# Reading an antibody interface on ThiS

Let's begin with a phenylalanine, the only one in our target. It sits on the last strand, just ahead of a tail of glycines, with isoleucines nearby. The target is the thiamine biosynthesis protein ThiS from Bacillales, and the binder is an antibody Fv. Every structure and outcome here is computed from models of the interface rather than measured.

The target sequence: MGKTIDLNGKSYSVVPEVETVQQLLEHLELGNRILIVEKNKEILQKDSYDAPIMDRDQIEIIHFVGGG

The starting antibody: VH: QVQLVQSGAEVKKPGSSVKVSCKASGGSIRKLIISWVRQAPGQGLEWMGWILSVLGDTNYAQKFQGRVIITADESSNTAYMELNSLKSEDTAVYYCAKGLETIDEELGITVVQAFAIWGQGTMVTVSS VL: DIVLTQTPLSLPVSLGDQASISCRSSQSLVRSDGSIALHWYLQKPGQSPKLLIYKGSDRLSGVPDRFSGSGSGTDFTLKISRVEAEDLGVYFCSQNLDDKPITFGAGTKLELK

Backbone model:
Amino acid sequence: MGKTIDLNGKSYSVVPEVETVQQLLEHLELGNRILIVEKNKEILQKDSYDAPIMDRDQIEIIHFVGGG
Amino acid sequence: QVQLVQSGAEVKKPGSSVKVSCKASGGSIRKLIISWVRQAPGQGLEWMGWILSVLGDTNYAQKFQGRVIITADESSNTAYMELNSLKSEDTAVYYCAKGLETIDEELGITVVQAFAIWGQGTMVTVSS
Amino acid sequence: DIVLTQTPLSLPVSLGDQASISCRSSQSLVRSDGSIALHWYLQKPGQSPKLLIYKGSDRLSGVPDRFSGSGSGTDFTLKISRVEAEDLGVYFCSQNLDDKPITFGAGTKLELK
């Protein structure tokens, strides 16, 4: 069974193939965007996107459109 | 609601540098992209670049690459734009600006780089 | 860079007139998700620009409904159904397509006859 996280204030069921923050972003089709990822109230640098997704993690994503 | 207040007008000589400040109030700049846009007298608007403070990411328009440095200081809640090797063509009002926050039904906060909040502008005059 | 061409550059009006301002883009401003990367600003003398319309047609909160934006692809229009004195100033279109540098039109000055 997959994990359940709080994604942007809503319950989100994580498929088993998604194990890291990077994989979550790819699954959401956000890999090409300018992003802020906050995991359990800690902002992740891009080189920390290999961090594991744990059951009940609180994840907030802010993404920016335009300005390239 | 965030407000952006900029430093005062400056008069500079060609070849010198200017550093304009943009102080935020009513919210932190930490999770914001702050963009810089300038407007020469009687001319249109020209995007210069932006900074995402918390990550230290910057992006500069090609025209300004190598001359512009955009920085942020979270402790003072202030973004800065420094323009080096000034020329008379750099005489302009310099604005800082922030994009429009929208809510994506599935993905949370999306910030569209349509500038909803602007500083009051800083006139920089470059003359000998 | 994406070039935005505004017409007319000057639009003399009487109060109460309908006004129409065009913005033409050198390439399509429709994103793959169908959203439109074209926005409209008003700048009054001595003031910062103010956002009126984003995503082609969406009014920012507090903008009167006499302002409407339309268009798709490369051709966009801002209409003012009944011009009021507070509407006078310079109108700019702007684009923020994907990873492209942000650009602005040269402006259209809405002024009294």

Antibody residues carry HC for the heavy chain or LC for the light, numbered sequentially along each. Residues without a prefix belong to ThiS. Each variant is built on the best design so far, the incumbent, and compared with it.

## 1. HC I33Y, HC E105D and LC D98T

HC Ile33, in CDR-H1, rests against our phenylalanine, Phe64. HC Glu105 grazes Lys10, and LC Asp98 skims the glycine tail.

Predicted binding goes down sharply, so we keep the starting design. The variant has no reliable pose to inspect. Tyrosine may crowd Phe64, but we cannot separate the three substitutions.

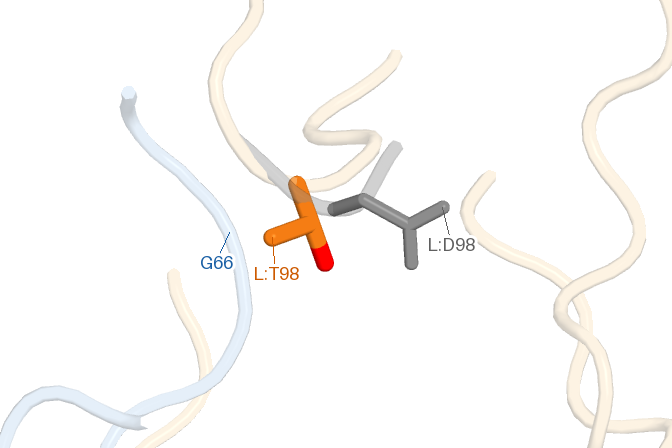
LC D98T is overlaid on the earlier pose near Gly66, with the old side chain gray, the new one orange and the target blue. The close-ups each come from a single predicted structure, whose polar contacts are dashed; only those that persist from model to model count as bonds in the text.

## 2. HC E105Y, HC L107P and LC P101H

In CDR-H3, HC Leu107 lies against Leu28 and Leu30 and makes a backbone hydrogen bond to Asn8. HC Glu105 just reaches Lys10, and LC Pro101 brushes Gly68.

These substitutions render the binder less potent in the model, and we drop them. The pose shifts: HC Pro107 meets Leu7, Leu28 and His63, HC Tyr105 grazes His63, and LC His101 finds no lasting partner. Heavy-chain hydrogen bonds to Gly67 disappear. Adding one proline and removing another may reshape both loops.

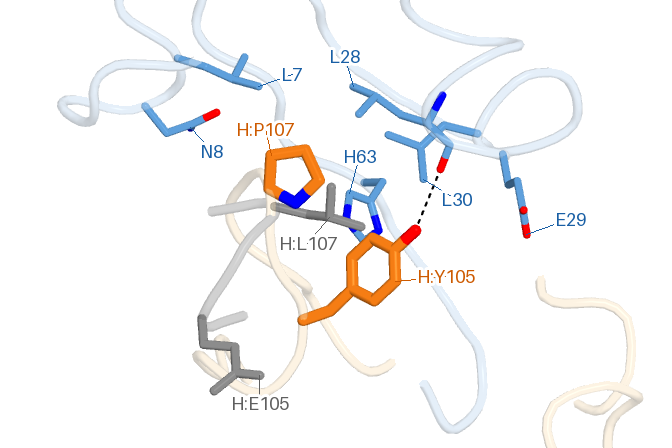
HC L107P and HC E105Y appear with Leu7, Asn8, Leu28, Leu30 and His63.

## 3. HC K31F and HC L107V

HC Lys31, in CDR-H1, lays its hydrocarbon stem across Ile36, Ile43 and Ile62 and forms a salt bridge with Glu38. HC Leu107 covers Leu28 and Leu30.

This variant's predicted binding underperforms the incumbent's. HC Phe31 keeps the isoleucine contacts but cannot pair with Glu38, while the shorter HC Val107 loses Leu30. Either loss could be responsible, and a new backbone bond from HC Ile109 to Ile61 apparently does not compensate.

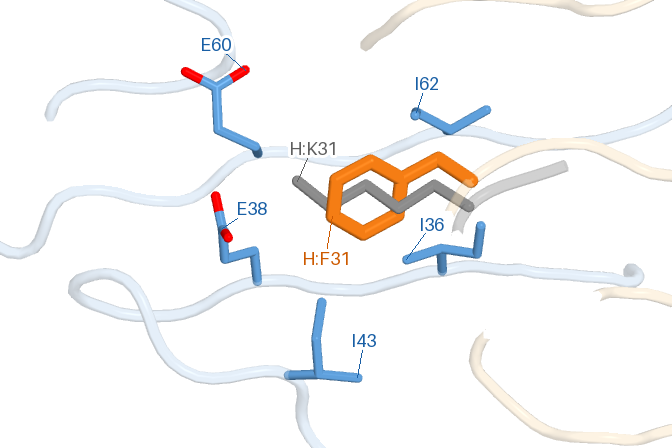
HC K31F is shown among Ile36, Glu38, Ile43, Glu60 and Ile62.

## 4. LC K100Y

Now we move to CDR-L3, where the backbone of LC Lys100 hydrogen-bonds to that of the terminal Gly68.

As a result of LC K100Y, predicted affinity increases, and we carry it forward. The tyrosine keeps the same bond. Nearby, Gly67 gains a backbone bond with LC Asn96 and loses its bonds with HC Trp50 and HC Asn59. The substitution may help by reseating the tail, though no new side-chain contact explains the gain.

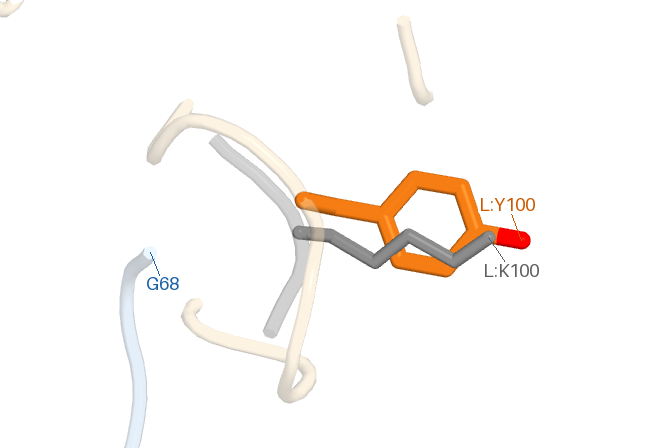
LC K100Y is shown beside Gly68.

## 5. HC N59D and LC Y100Q

Both positions hold Gly68. HC Asn59, in CDR-H2, touches it and hydrogen-bonds to its backbone, while LC Tyr100 bonds through its own main chain.

The prediction flags little change in affinity, so the incumbent stays. HC Asp59 keeps the contact without the hydrogen bond, and LC Gln100 preserves the backbone bond. An aromatic ring therefore seems dispensable at LC position 100, at least in this pairing.

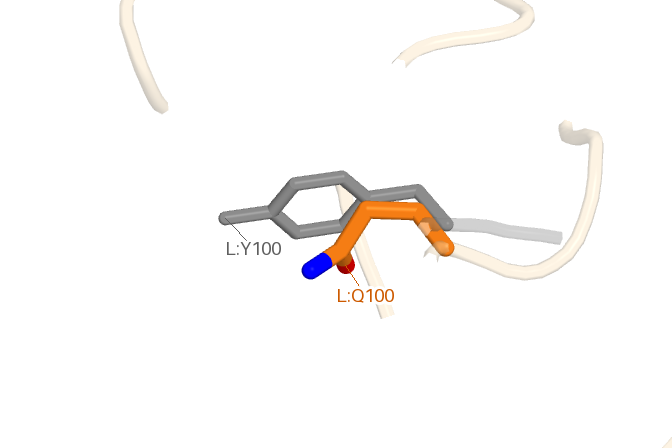
LC Y100Q is shown with no target residue close enough to draw.

## 6. LC L60A

LC Leu60 sits in CDR-L2 and has no persistent contact with ThiS.

The computed binding call is unchanged relative to the incumbent, and we keep leucine. Alanine makes no lasting contact either, which probably explains why trimming this side chain matters so little.

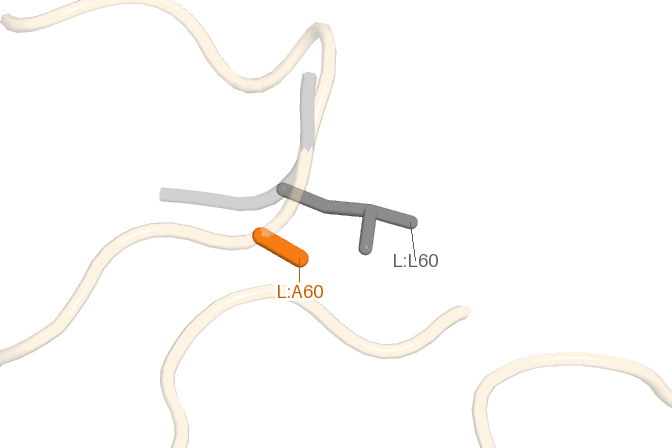
LC L60A appears without any nearby target residue.

## 7. HC I109K

HC Ile109, in CDR-H3, leans on Ile62 and pairs its backbone with that of His63.

Predicted binding stays put, and so does the incumbent. Lysine preserves both interactions. Its methylene groups can plausibly stand in for isoleucine against Ile62, and backbone pairing needs no particular side chain.

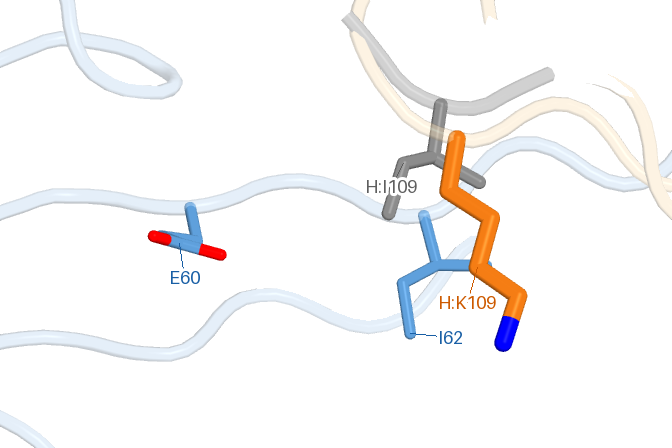
HC I109K is shown next to Glu60 and Ile62.

## 8. HC E105M and LC D98E

In the incumbent, HC Glu105 makes a backbone hydrogen bond to Lys10, and LC Asp98 bonds to the backbone of Gly66.

The pair renders the binder less potent in the prediction, and we set it aside. HC Met105 only brushes Lys10, LC Glu98 only skims Val65 and Gly66, and HC Asn59 no longer packs against Gly68. The lost hydrogen bonds are a likely cause: even one extra methylene can misplace a polar group.

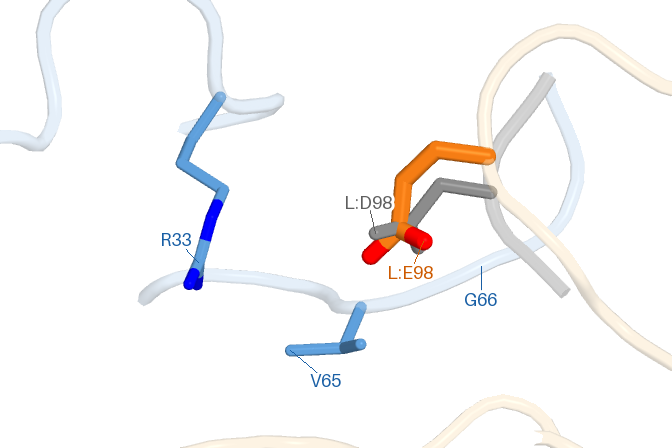
LC D98E appears with Arg33, Val65 and Gly66.

## 9. HC K31R, HC L55I and LC Y100R

HC Lys31 pairs with Glu38 beside Ile36 and Ile62. HC Leu55, in CDR-H2, lightly touches Leu35 and the stretch from Ile43 to Gln45. LC Tyr100 bonds to Gly68.

This variant's modelled binding falls far short of the incumbent's, and no dependable pose emerges. Arginine's broader head may fit poorly near Glu38 despite keeping the charge, but we have no contacts to test that idea.

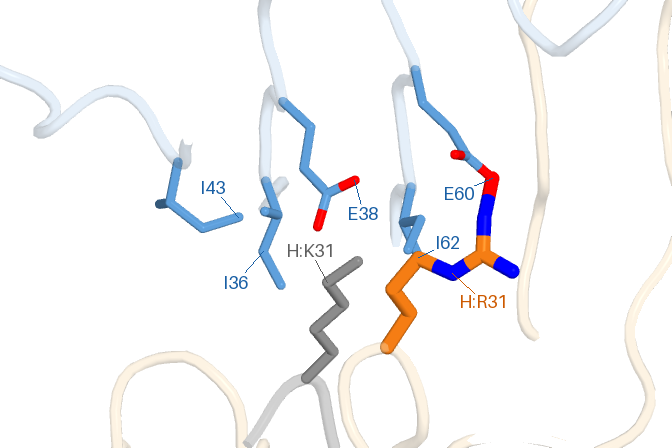
HC K31R is shown with Ile36, Glu38, Ile43, Glu60 and Ile62.

## 10. HC W50Y, HC L55T and HC Q113E

In CDR-H2, HC Trp50 rests on Ile34, and HC Leu55 sits loosely near Gln45. HC Gln113, in CDR-H3, pairs with the Val65 backbone and lies against Val65 and Gly66.

As a result of these substitutions, expected affinity increases greatly, and all three go forward. HC Tyr50 touches Ile34 and Gly67, HC Thr55 settles against Gln45, and HC Glu113 retains only the Val65 packing. Elsewhere, HC Lys31 gains a salt bridge to Glu60 as HC Asp57 loses its bridge to Lys46. Small, polar threonine may suit the Gln45 edge, but the adjustments are widespread and the credit belongs to the set.

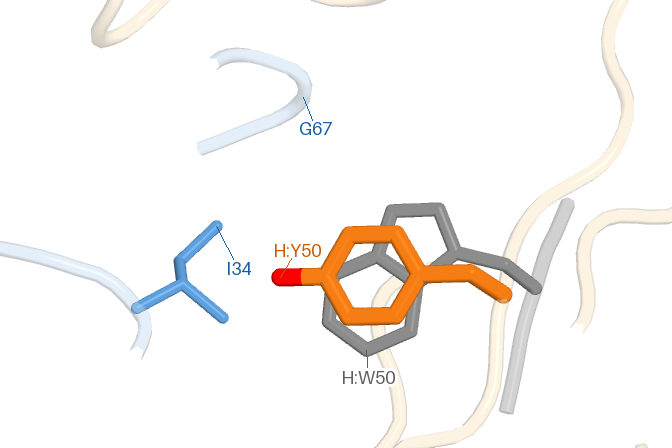
HC W50Y is shown beside Ile34 and Gly67.

## 11. HC L32P and LC L97Y

Both leucines make only glancing contact, HC Leu32 with Phe64 and LC Leu97 with Gly66 and Gly67.

The prediction flags a large affinity loss, with no trustworthy pose, and we keep the incumbent. Proline might distort CDR-H1 between HC Lys31 and HC Ile33, or tyrosine might disturb CDR-L3 near the tail. Both remain conjectures.

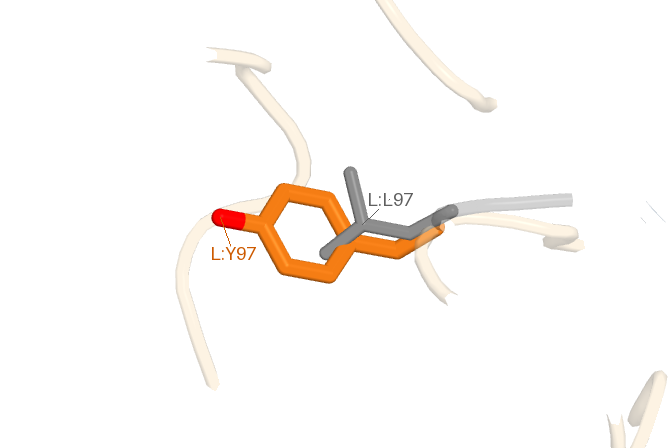
LC L97Y appears with no target residue in drawing range.

## 12. HC Y50W and LC D99I

HC Tyr50, against Ile34 and Gly67, returns to tryptophan. LC Asp99, in CDR-L3, scarcely reaches Gly68.

The computed binding call is improved, making this our incumbent. HC Trp50 keeps both contacts, and LC Ile99 has no stable partner. HC Lys31 regains Ile36 and Ile43 while giving up Glu60, HC Ile33 reaches Gly67, and HC Thr55 loosens from Gln45. Better hydrophobic seating of CDR-H1 may explain the gain, though either substitution could drive it.

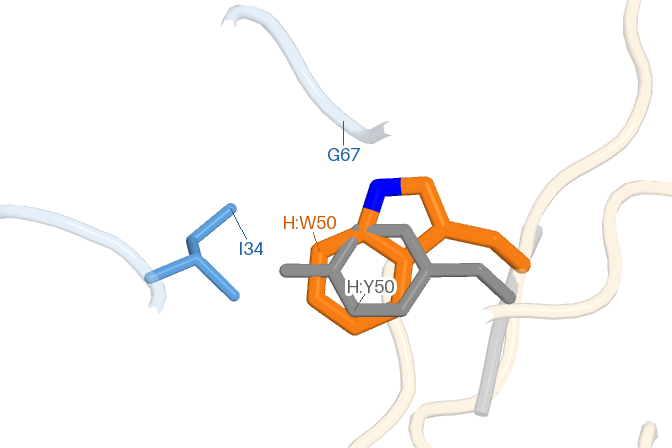
HC Y50W appears with Ile34 and Gly67.

## 13. HC I33L and LC N96S

HC Ile33 now touches Phe64 and Gly67. LC Asn96 lies against Gly66 and hydrogen-bonds to the Val65 backbone.

Modelled binding stays about level, so neither substitution is kept. HC Leu33 adds contact with Gly68. LC Ser96 still touches Gly66 but loses the Val65 bond, and LC Tyr100 loses a bond to Gly67. Extra packing may offset the lost hydrogen bonding.

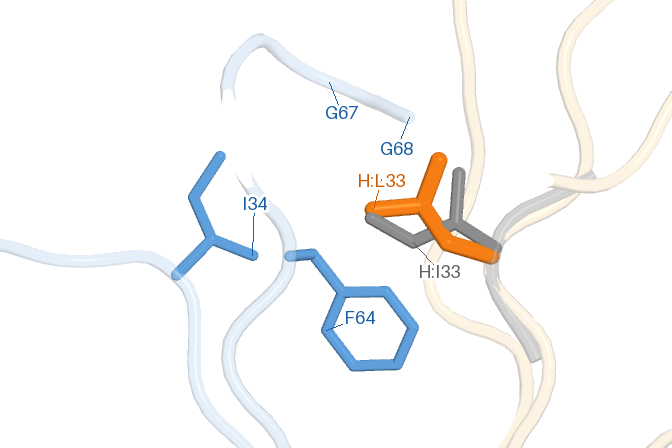
HC I33L is shown among Ile34, Phe64, Gly67 and Gly68.

## 14. HC S35N, HC T110Y and HC V112S

By now, CDR-H3 pairs with the target strand one residue along from where it began. HC Thr110 makes backbone bonds with Ile61 and His63 and touches Ile62. HC Val112 pairs with His63 and Val65 and touches Phe64 and Gly68. HC Ser35 grazes Gly67.

These substitutions render the binder far less potent in the model, and we discard them. The pose moves, and both CDR-H3 positions lose their pairing. HC Tyr110 lies on His63 and Val65, HC Ser112 hardly reaches Val65, and HC Asn35 has no steady partner. Threonine and valine are beta-branched and favor extended strands, so replacing them plausibly undermines this arrangement.

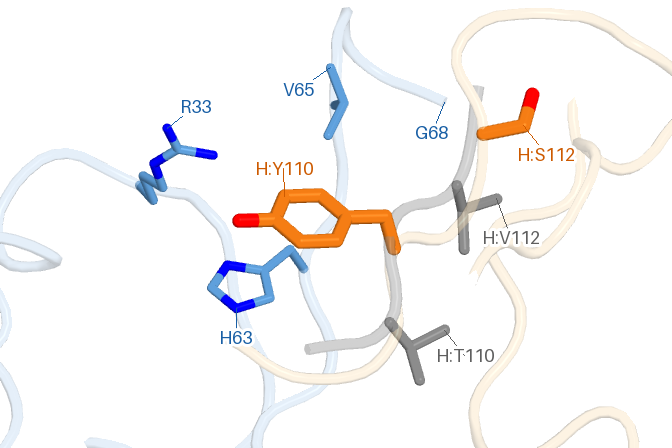
HC T110Y and HC V112S appear in superimposed binders near Arg33, His63, Val65 and Gly68.

## 15. HC L107F and HC I109Q

HC Leu107 touches Leu28, while HC Ile109 now nestles against Leu7, Asn8 and Ile61.

This variant's predicted binding underperforms the incumbent's by a wide margin. HC Phe107 keeps Leu28 and adds a backbone bond to Asn8, but HC Gln109 leaves its patch for Ile62. A polar amide probably suits Leu7 and Ile61 poorly. The lysine tolerated in variant 7 faces different surroundings, and here the phenylalanine may share the blame.

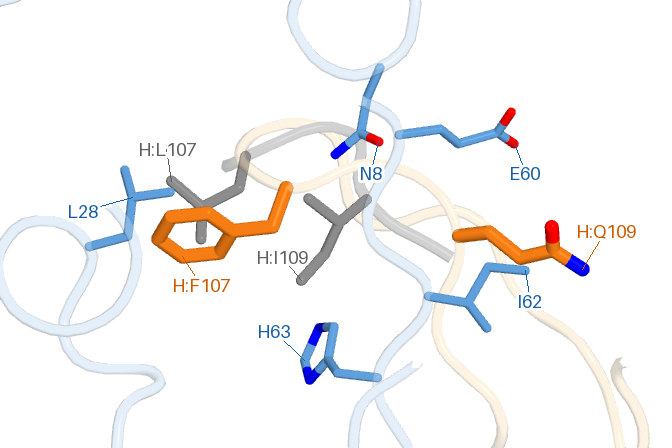
HC I109Q and HC L107F appear in superimposed binders with Asn8, Leu28, Glu60, Ile62 and His63.

## 16. HC T110I, HC V112H and LC N96H

HC Thr110 and HC Val112 pair along the backbone from Ile61 to Val65, and LC Asn96 holds Val65 and Gly66.

With these substitutions, computed affinity decreases steeply, and the incumbent stands. HC Ile110 meets Val65, HC His112 merely brushes it, and LC His96 bonds to Gly66. In the shifted pose, His63 pairs with HC Ile109 and HC Val111 again, and HC Leu107 loses Leu28. Isoleucine is beta-branched too, so that property at HC position 110 seems insufficient; histidine may also fit poorly beside Phe64.

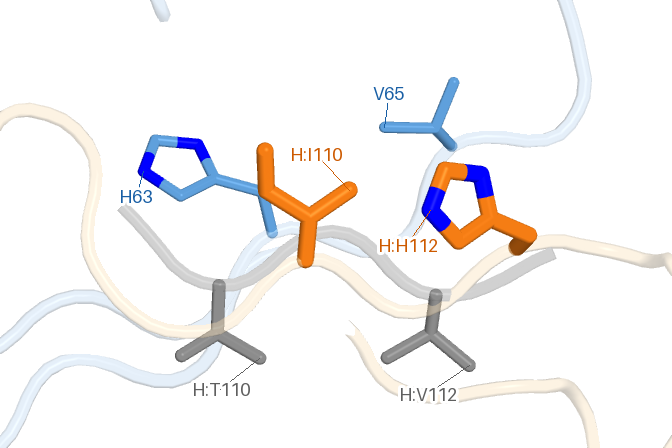
HC T110I and HC V112H appear in superimposed binders beside His63 and Val65.

## 17. HC L32M, HC L52G and HC G99R

HC Leu52, in CDR-H2, spans Ile36 and Phe64. HC Leu32 grazes Phe64, and HC Gly99, in CDR-H3, just meets Gly68.

The model flags a large affinity loss and offers no convincing pose, so we keep none of these. Glycine would remove a hydrophobic contact, and arginine could crowd the tail, but neither effect is isolated.

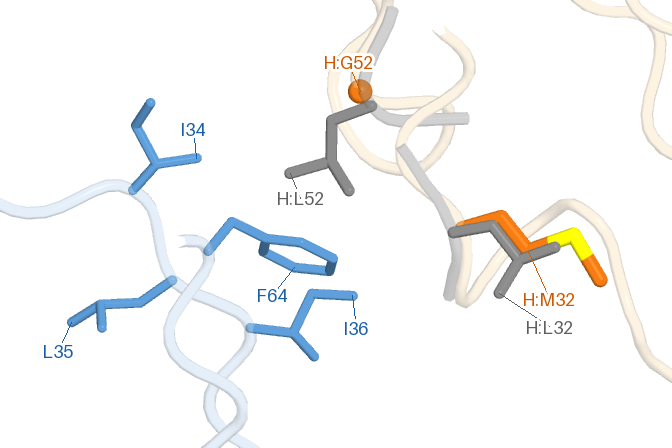
HC L52G and HC L32M are overlaid on the earlier pose with Ile34, Leu35, Ile36 and Phe64.

## 18. HC K31N, HC T55A and LC R31K

HC Lys31 crosses Ile36, Ile43 and Ile62 and pairs with Glu38. HC Thr55 brushes Gln45, and LC Arg31, in CDR-L1, rests on Val65.

The computed binding call is greatly weakened relative to the incumbent, and the pose is uncertain. Asparagine has neither lysine's reach nor its charge, a plausible cause, although the other substitutions may contribute.

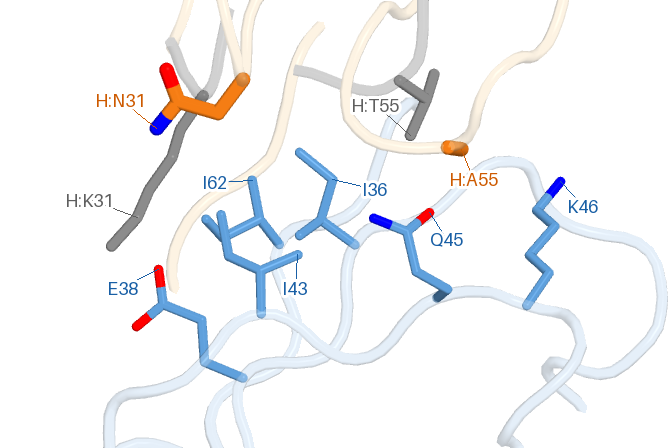
HC K31N and HC T55A appear with Ile36, Glu38, Ile43, Gln45, Lys46 and Ile62.

## What ThiS wants from a binder

The best design is variant 12, predicted to bind far better than the start, with a confidently modelled interface. It carries HC L55T, HC Q113E, LC D99I and LC K100Y.

Its sequence: VH: QVQLVQSGAEVKKPGSSVKVSCKASGGSIRKLIISWVRQAPGQGLEWMGWILSVTGDTNYAQKFQGRVIITADESSNTAYMELNSLKSEDTAVYYCAKGLETIDEELGITVVEAFAIWGQGTMVTVSS VL: DIVLTQTPLSLPVSLGDQASISCRSSQSLVRSDGSIALHWYLQKPGQSPKLLIYKGSDRLSGVPDRFSGSGSGTDFTLKISRVEAEDLGVYFCSQNLDIYPITFGAGTKLELK

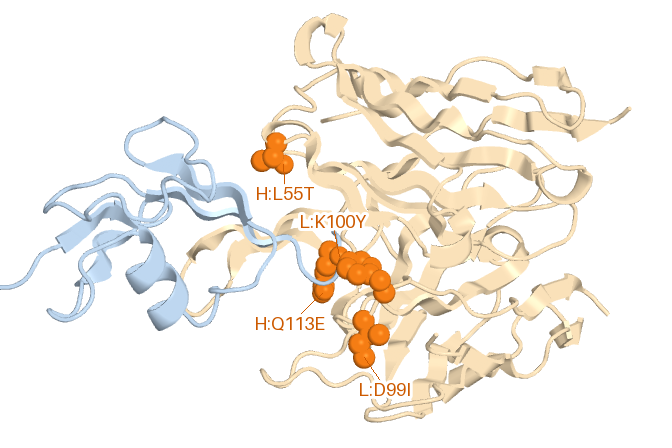
The final complex shows ThiS in pale blue and the antibody in pale orange, with side chains that differ from the start as orange spheres.

We end back at Phe64. The predictions favor surrounding it with aliphatic side chains: HC Leu52, HC Val112 and isoleucine, or perhaps leucine, at HC position 33. Next door they favor HC Lys31, whose stem covers isoleucines while its charge meets Glu38. Every variant replacing it fares worse, though always alongside other substitutions.

They also favor a CDR-H3 that pairs with the target's last strand through HC Thr110 and HC Val112, with hydrophobic HC Leu107 and HC Ile109 reaching Leu28, Leu7 and Ile61. The glycine tail offers only backbone, so it suits packing from HC Trp50 and hydrogen bonds from LC Asn96 and LC Tyr100. Nearby, acidic LC Asp98 complements Arg33.

Judging from combined substitutions, the models disfavor new prolines in the contacting loops, rings at the strand-pairing positions and stripping side chains from around Phe64. The predicted gains come from keeping that core and varying its rim and the residues around the tail.